User: What chemical problem does this site on the Chlamydiota 1,4-dihydroxy-2-naphthoyl-CoA hydrolase pose for a 70-residue minibinder?

The target sequence: MFEYRTQIRMRNTDATGHLFFSEQFNLALEAFEEFLTSVNRDVGHLLNQIEMPIVHAEADYKKPLQLRDLLKIKLGINRLGNTSFSISYFLFNLKTQEEVGSVVIVHVCTDSITKKSISLPLQLRECLERHLWEKDSLNAAVKEE

The starting binder: GRDFLIVIDLARGRTTIDVDPPAPVPATEDRIVVRSSDNEDVRFSPDGYLSFTVTLPDGREAPFYARLFN

Reply: It has to satisfy a strand's backbone hydrogen bonds while covering a partly oily helical surface. Binder strand 2 pairs with target V55, A57, A59 and Y61, and binder strand 6 lies against target F21, S22, F25 and N26. Every structure and change in binding described here is computed rather than measured.

User: Suppose someone swaps in Y65E on the binder. Is that an upgrade?

Reply: No, it is predicted to be a wash. Both tyrosine and glutamate hydrogen-bond to target S22 and N26 through their backbone, which may explain why the side chain matters little. The starting design remains the reference, the best so far.

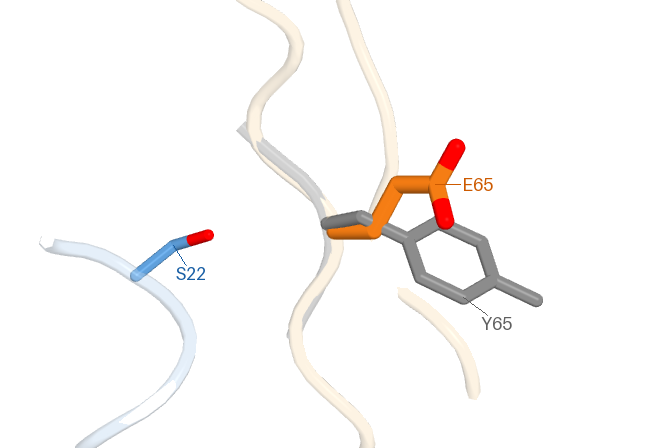
Y65E near target S22, with the old side chain gray, the new one orange and the target blue. Each close-up shows one of several predicted models, with close polar atoms joined by dashes; the discussion ignores those that don't recur across predictions.

User: Any binding penalty from A66G?

Reply: Yes, a penalty is predicted. The alanine in strand 6 rests against target F25, whereas glycine only grazes N26. Binder L10 gains target F21, but binder F64, R67 and L68 each lose a contact. Removing the methyl probably leaves a gap and loosens the strand.

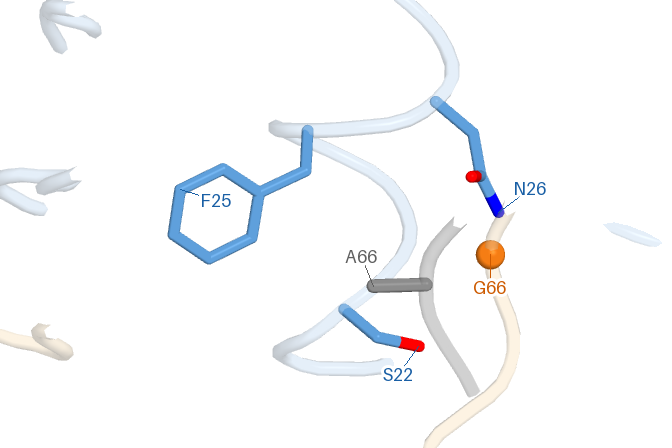
A66G beside target S22, F25 and N26.

User: After F64M, how well does the binder bind?

Reply: Far less well, by prediction. The phenylalanine in strand 6 touches target F21, S22 and F25, and methionine keeps only S22. A flexible chain, though hydrophobic, seems a poor substitute for a flat ring among aromatic neighbours.

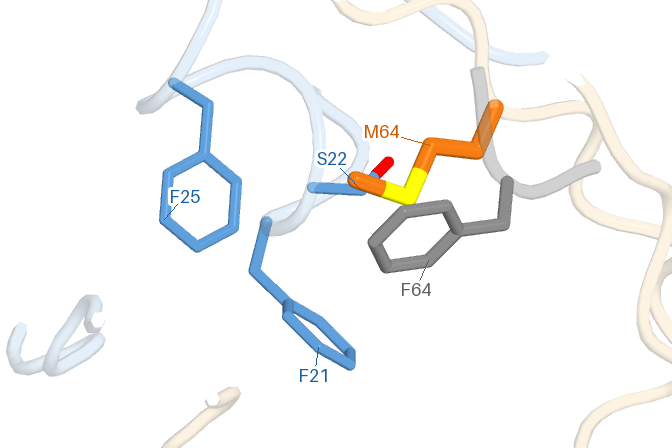
F64M with target F21, S22 and F25.

User: Would Y49F/A66R be an upgrade?

Reply: No, a large predicted downgrade. Binder Y49, in strand 5, only brushes target N26, and A66 sits against F25, but the mutant cannot be placed reliably, so its contacts are unknown. A long, charged arginine may not fit there, though the two replacements aren't separated.

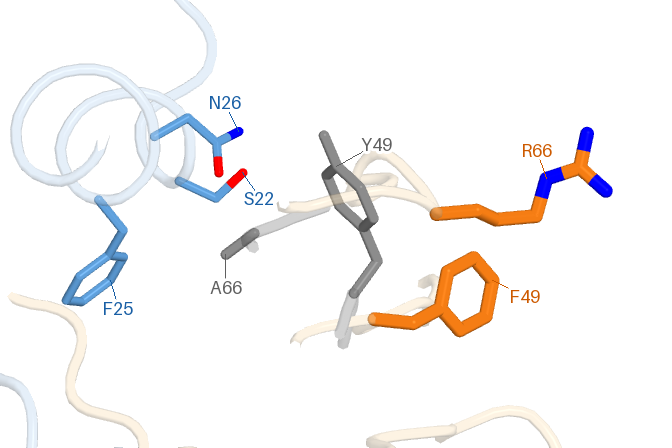
Y49F/A66R laid onto the earlier design's pose, near target S22, F25 and N26.

User: Does G13T carry a penalty?

Reply: None is predicted, and no bonus either. This strand 2 position keeps its backbone pairing with target Y61, and threonine adds a hydrogen bond to that residue's backbone. Binder L68 meanwhile loses target I54. The extra bond apparently isn't enough, and the reference stays.

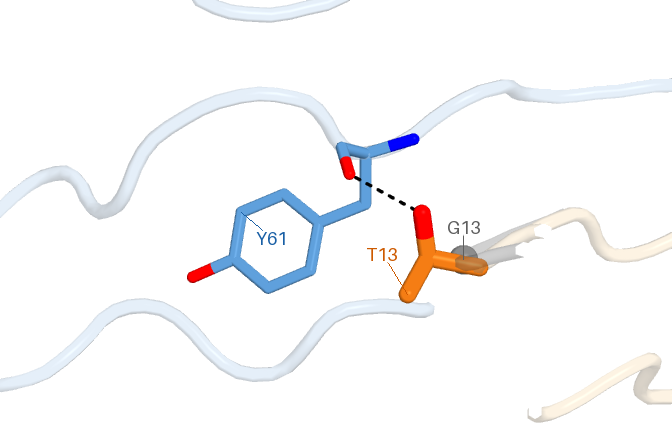
G13T next to target Y61.

User: How well does the F64Y/Y65Q mutant bind?

Reply: Much less well, according to the prediction. Tyrosine 64 still touches target F21, S22 and F25, and binder R14 gains contact with E58, while glutamine 65 keeps the backbone bond to N26 but loses the one to S22. These changes hardly explain so large a drop. Burying the new hydroxyl could be costly, but neither replacement is isolated.

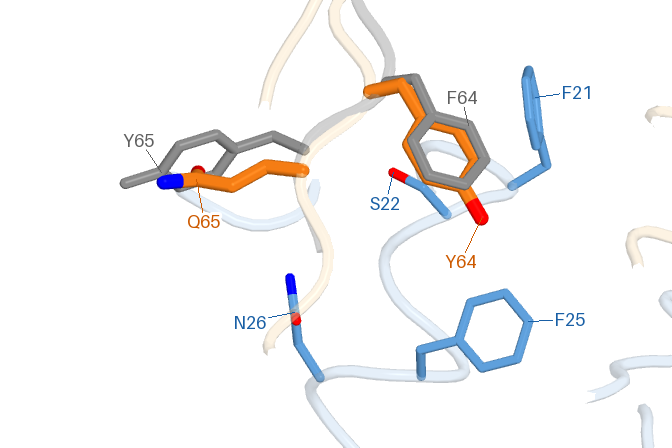
F64Y/Y65Q with target F21, S22, F25 and N26.

User: Suppose I17T/F64S goes in. Is binding improved?

Reply: No, it is predicted to be far worse, and no trustworthy bound arrangement emerges. In the reference, binder I17 pairs with target A57, and both I17 and F64 lean on target F25. Two small polar side chains probably strip away too much hydrophobic cover, though their shares are unknown.

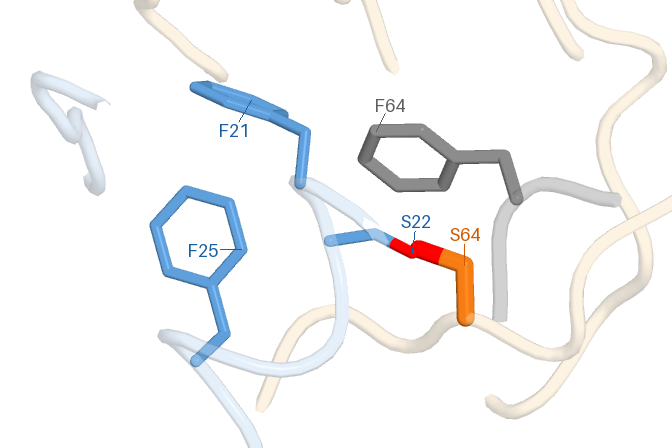
F64S near target F21, S22 and F25.

User: Any penalty from G13R?

Reply: None; it's a predicted bonus. Arginine keeps the pairing with target Y61 and, like threonine, adds a bond to its backbone, but it also lies against Y61. That extra surface plausibly makes the difference. Binder I17 gains contact with target A57, while F64 loses F25 and L68 loses I54. This mutant becomes the reference.

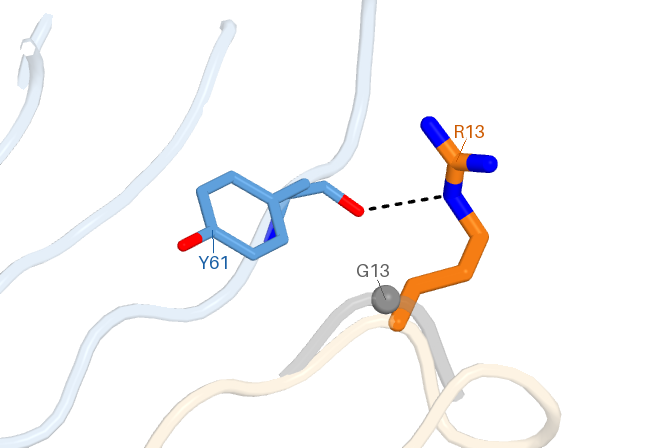
G13R next to target Y61.

User: With P26E added, how well does it bind?

Reply: About as well as before, by prediction. This binder loop position has no lasting contact with the target as either proline or glutamate, so the new charge presumably just meets solvent. It isn't carried forward.

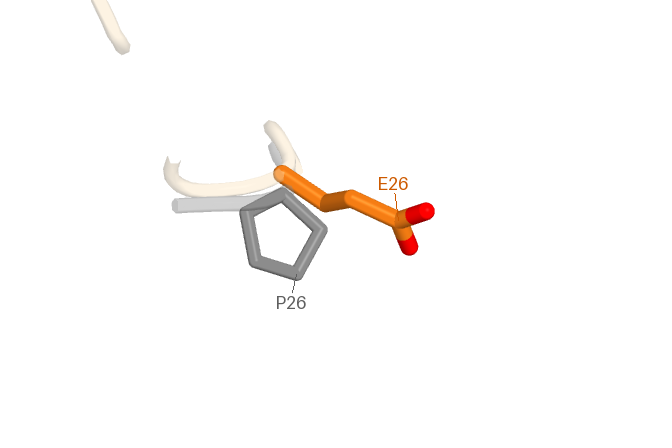
P26E, with no target residue close enough to be drawn.

User: Would F64I be an upgrade?

Reply: No, a steep predicted downgrade. The reference's phenylalanine touches target F21 and S22; isoleucine keeps only F21, and the binder shifts. New contacts form elsewhere, but binder R2 and R13 lose their side-chain bonds to the backbone of target I54 and Y61. As with methionine, hydrophobicity without the ring's shape seems insufficient.

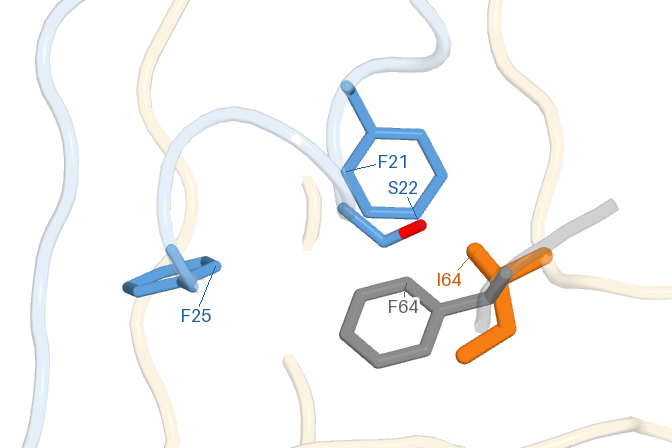
F64I with target F21, S22 and F25.

User: Is there a cost to R14M/L68Q?

Reply: Yes, a penalty is computed. Binder R14, in strand 2, forms salt bridges with target E58 and D60, which methionine only skims. The loop residue L68 brushes target I54, while glutamine finds no steady partner. Binder F69 gains target H107 and I17 loses its side-chain contact with A57. Either replacement could be responsible.

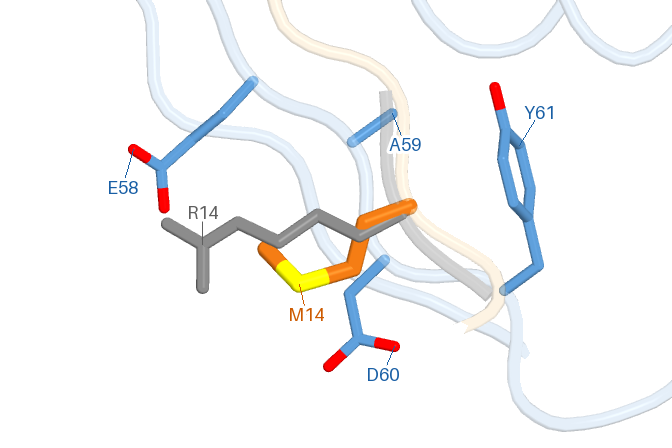
R14M along target E58, A59, D60 and Y61.

User: After R14A alone, how well does it bind?

Reply: Roughly as well as the reference, the prediction says. Alanine also gives up both salt bridges, while binder A66 gains target F25 and I17 again loses side-chain contact with A57. Exposed salt bridges often contribute little, because water competes for the charges. The previous penalty therefore more likely reflects L68Q or methionine itself. The reference keeps R14.

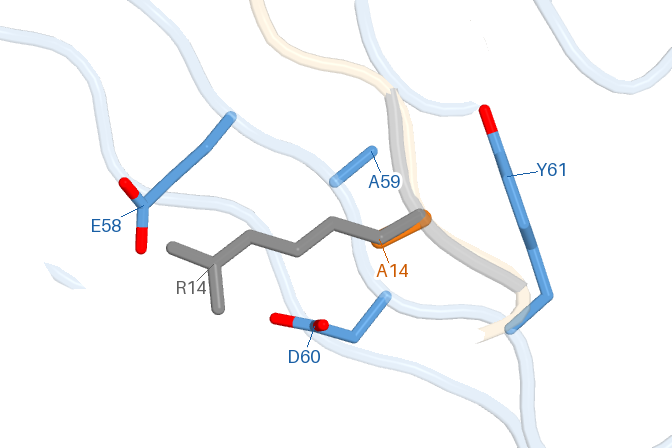
R14A along target E58, A59, D60 and Y61.

User: Suppose someone swaps in A62V/A66V. Is that an upgrade?

Reply: Yes, a predicted upgrade. Binder A62 has no stable contact, but valine reaches target F20 and F21. At 66, light touches become firm contact with target S22 and F25. Binder T15, L68 and F69 also gain contacts, though R2 and I17 each lose one. Valine suits strands and probably fills gaps beside the target's rings. The pair shares the credit and joins R13 in the new reference.

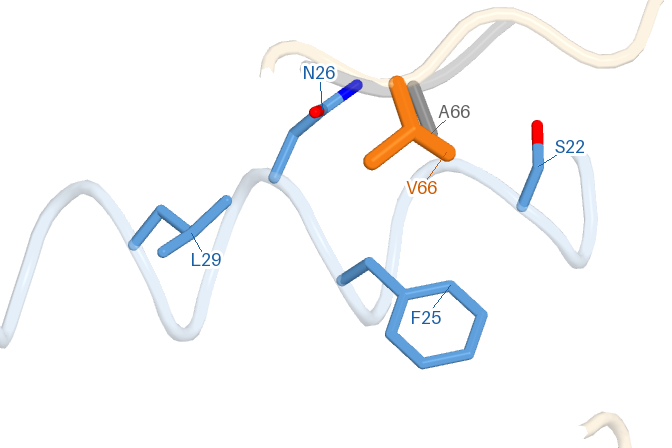
A66V with target S22, F25, N26 and L29.

User: Any penalty from T15H/I17W?

Reply: Yes, a heavy one is predicted. Binder T15 touches target F21, F25 and Y61 and hydrogen-bonds to Y61; histidine gives up Y61 and bonds to the backbone of F21. Tryptophan keeps I17's contact with F25 and adds A57 and H56. Strand pairing survives, but binder Y65 and V66 lose target S22, and R13 loses its side-chain bond to Y61. The bulkier pair may crowd the interface.

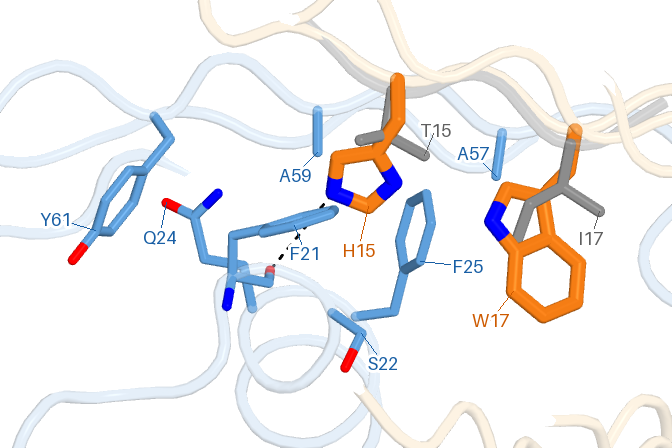
T15H/I17W among target F21, S22, F25, A57, A59 and Y61.

User: After D18E/V19A, how well does it bind?

Reply: It is expected to bind about as before. Glutamate retains the aspartate's hydrogen bond to target H56 and adds some contact there, while alanine, like valine, pairs with and touches target V55. Binder T15 loses target F21, and F69 loses L29 and F32. This end of strand 2 seems tolerant, but the reference is unchanged.

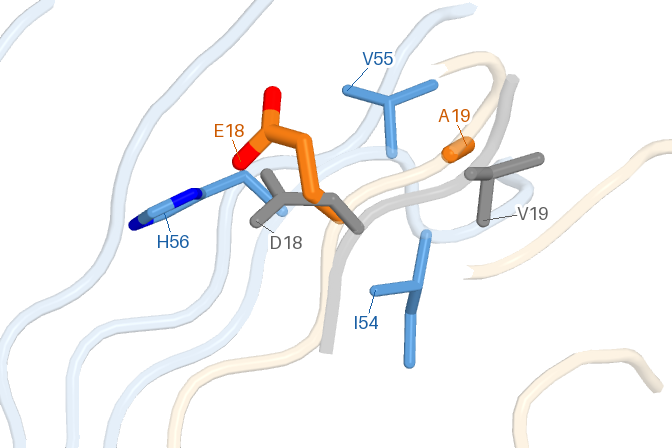
D18E/V19A beside target I54, V55 and H56.

User: Would T15M/F64Y be an upgrade?

Reply: No, a major predicted downgrade. Methionine 15 gains target S22 but abandons Y61, and tyrosine 64 trades target F21 for F20. Binder V62, P63 and Y65 lose their hold on target F21, F20 and S22, respectively. Both mutants containing F64Y fare badly, casting suspicion on the hydroxyl, but neither tests it alone.

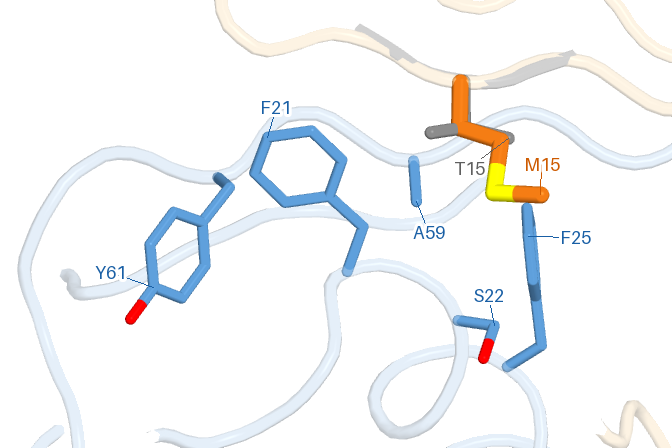
T15M among target F21, S22, F25, A59 and Y61.

User: Which design comes out best overall?

Reply: The one carrying G13R/A62V/A66V, which is predicted to bind far better than the start, with a confidently modelled interface.

Its sequence: GRDFLIVIDLARRRTTIDVDPPAPVPATEDRIVVRSSDNEDVRFSPDGYLSFTVTLPDGREVPFYVRLFN

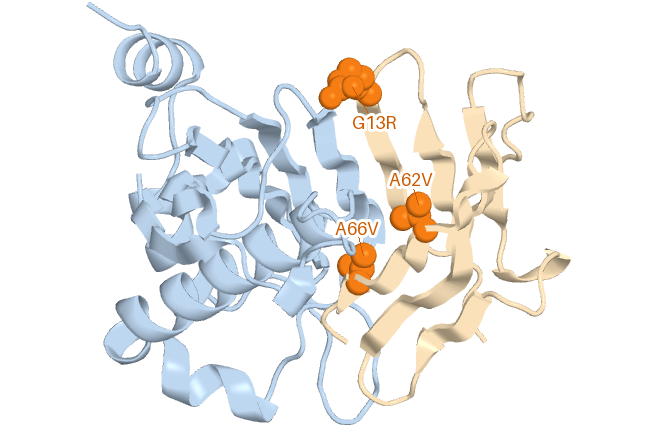
The whole final complex, with the target pale blue, the binder pale orange and the side chains that differ from the start as orange spheres.

User: What does this target want from a binder?

Reply: The predictions favor a strand that pairs through binder positions 13, 15, 17 and 19 with target Y61, A59, A57 and V55, alongside closely fitted hydrophobic cover for target F20, F21 and F25. On the binder, that means phenylalanine at 64, valines at 62 and 66 taken together, and arginine at 13 to lie against target Y61. T15 and I17 are best retained, although they change only in paired replacements.

Binder positions 18, 19, 26 and 65 tolerate some variation, and the salt bridges from 14 look dispensable. The predictions argue against replacing F64, putting glycine at 66, or combining replacements that bring bulky or polar side chains against the target's aromatic patch.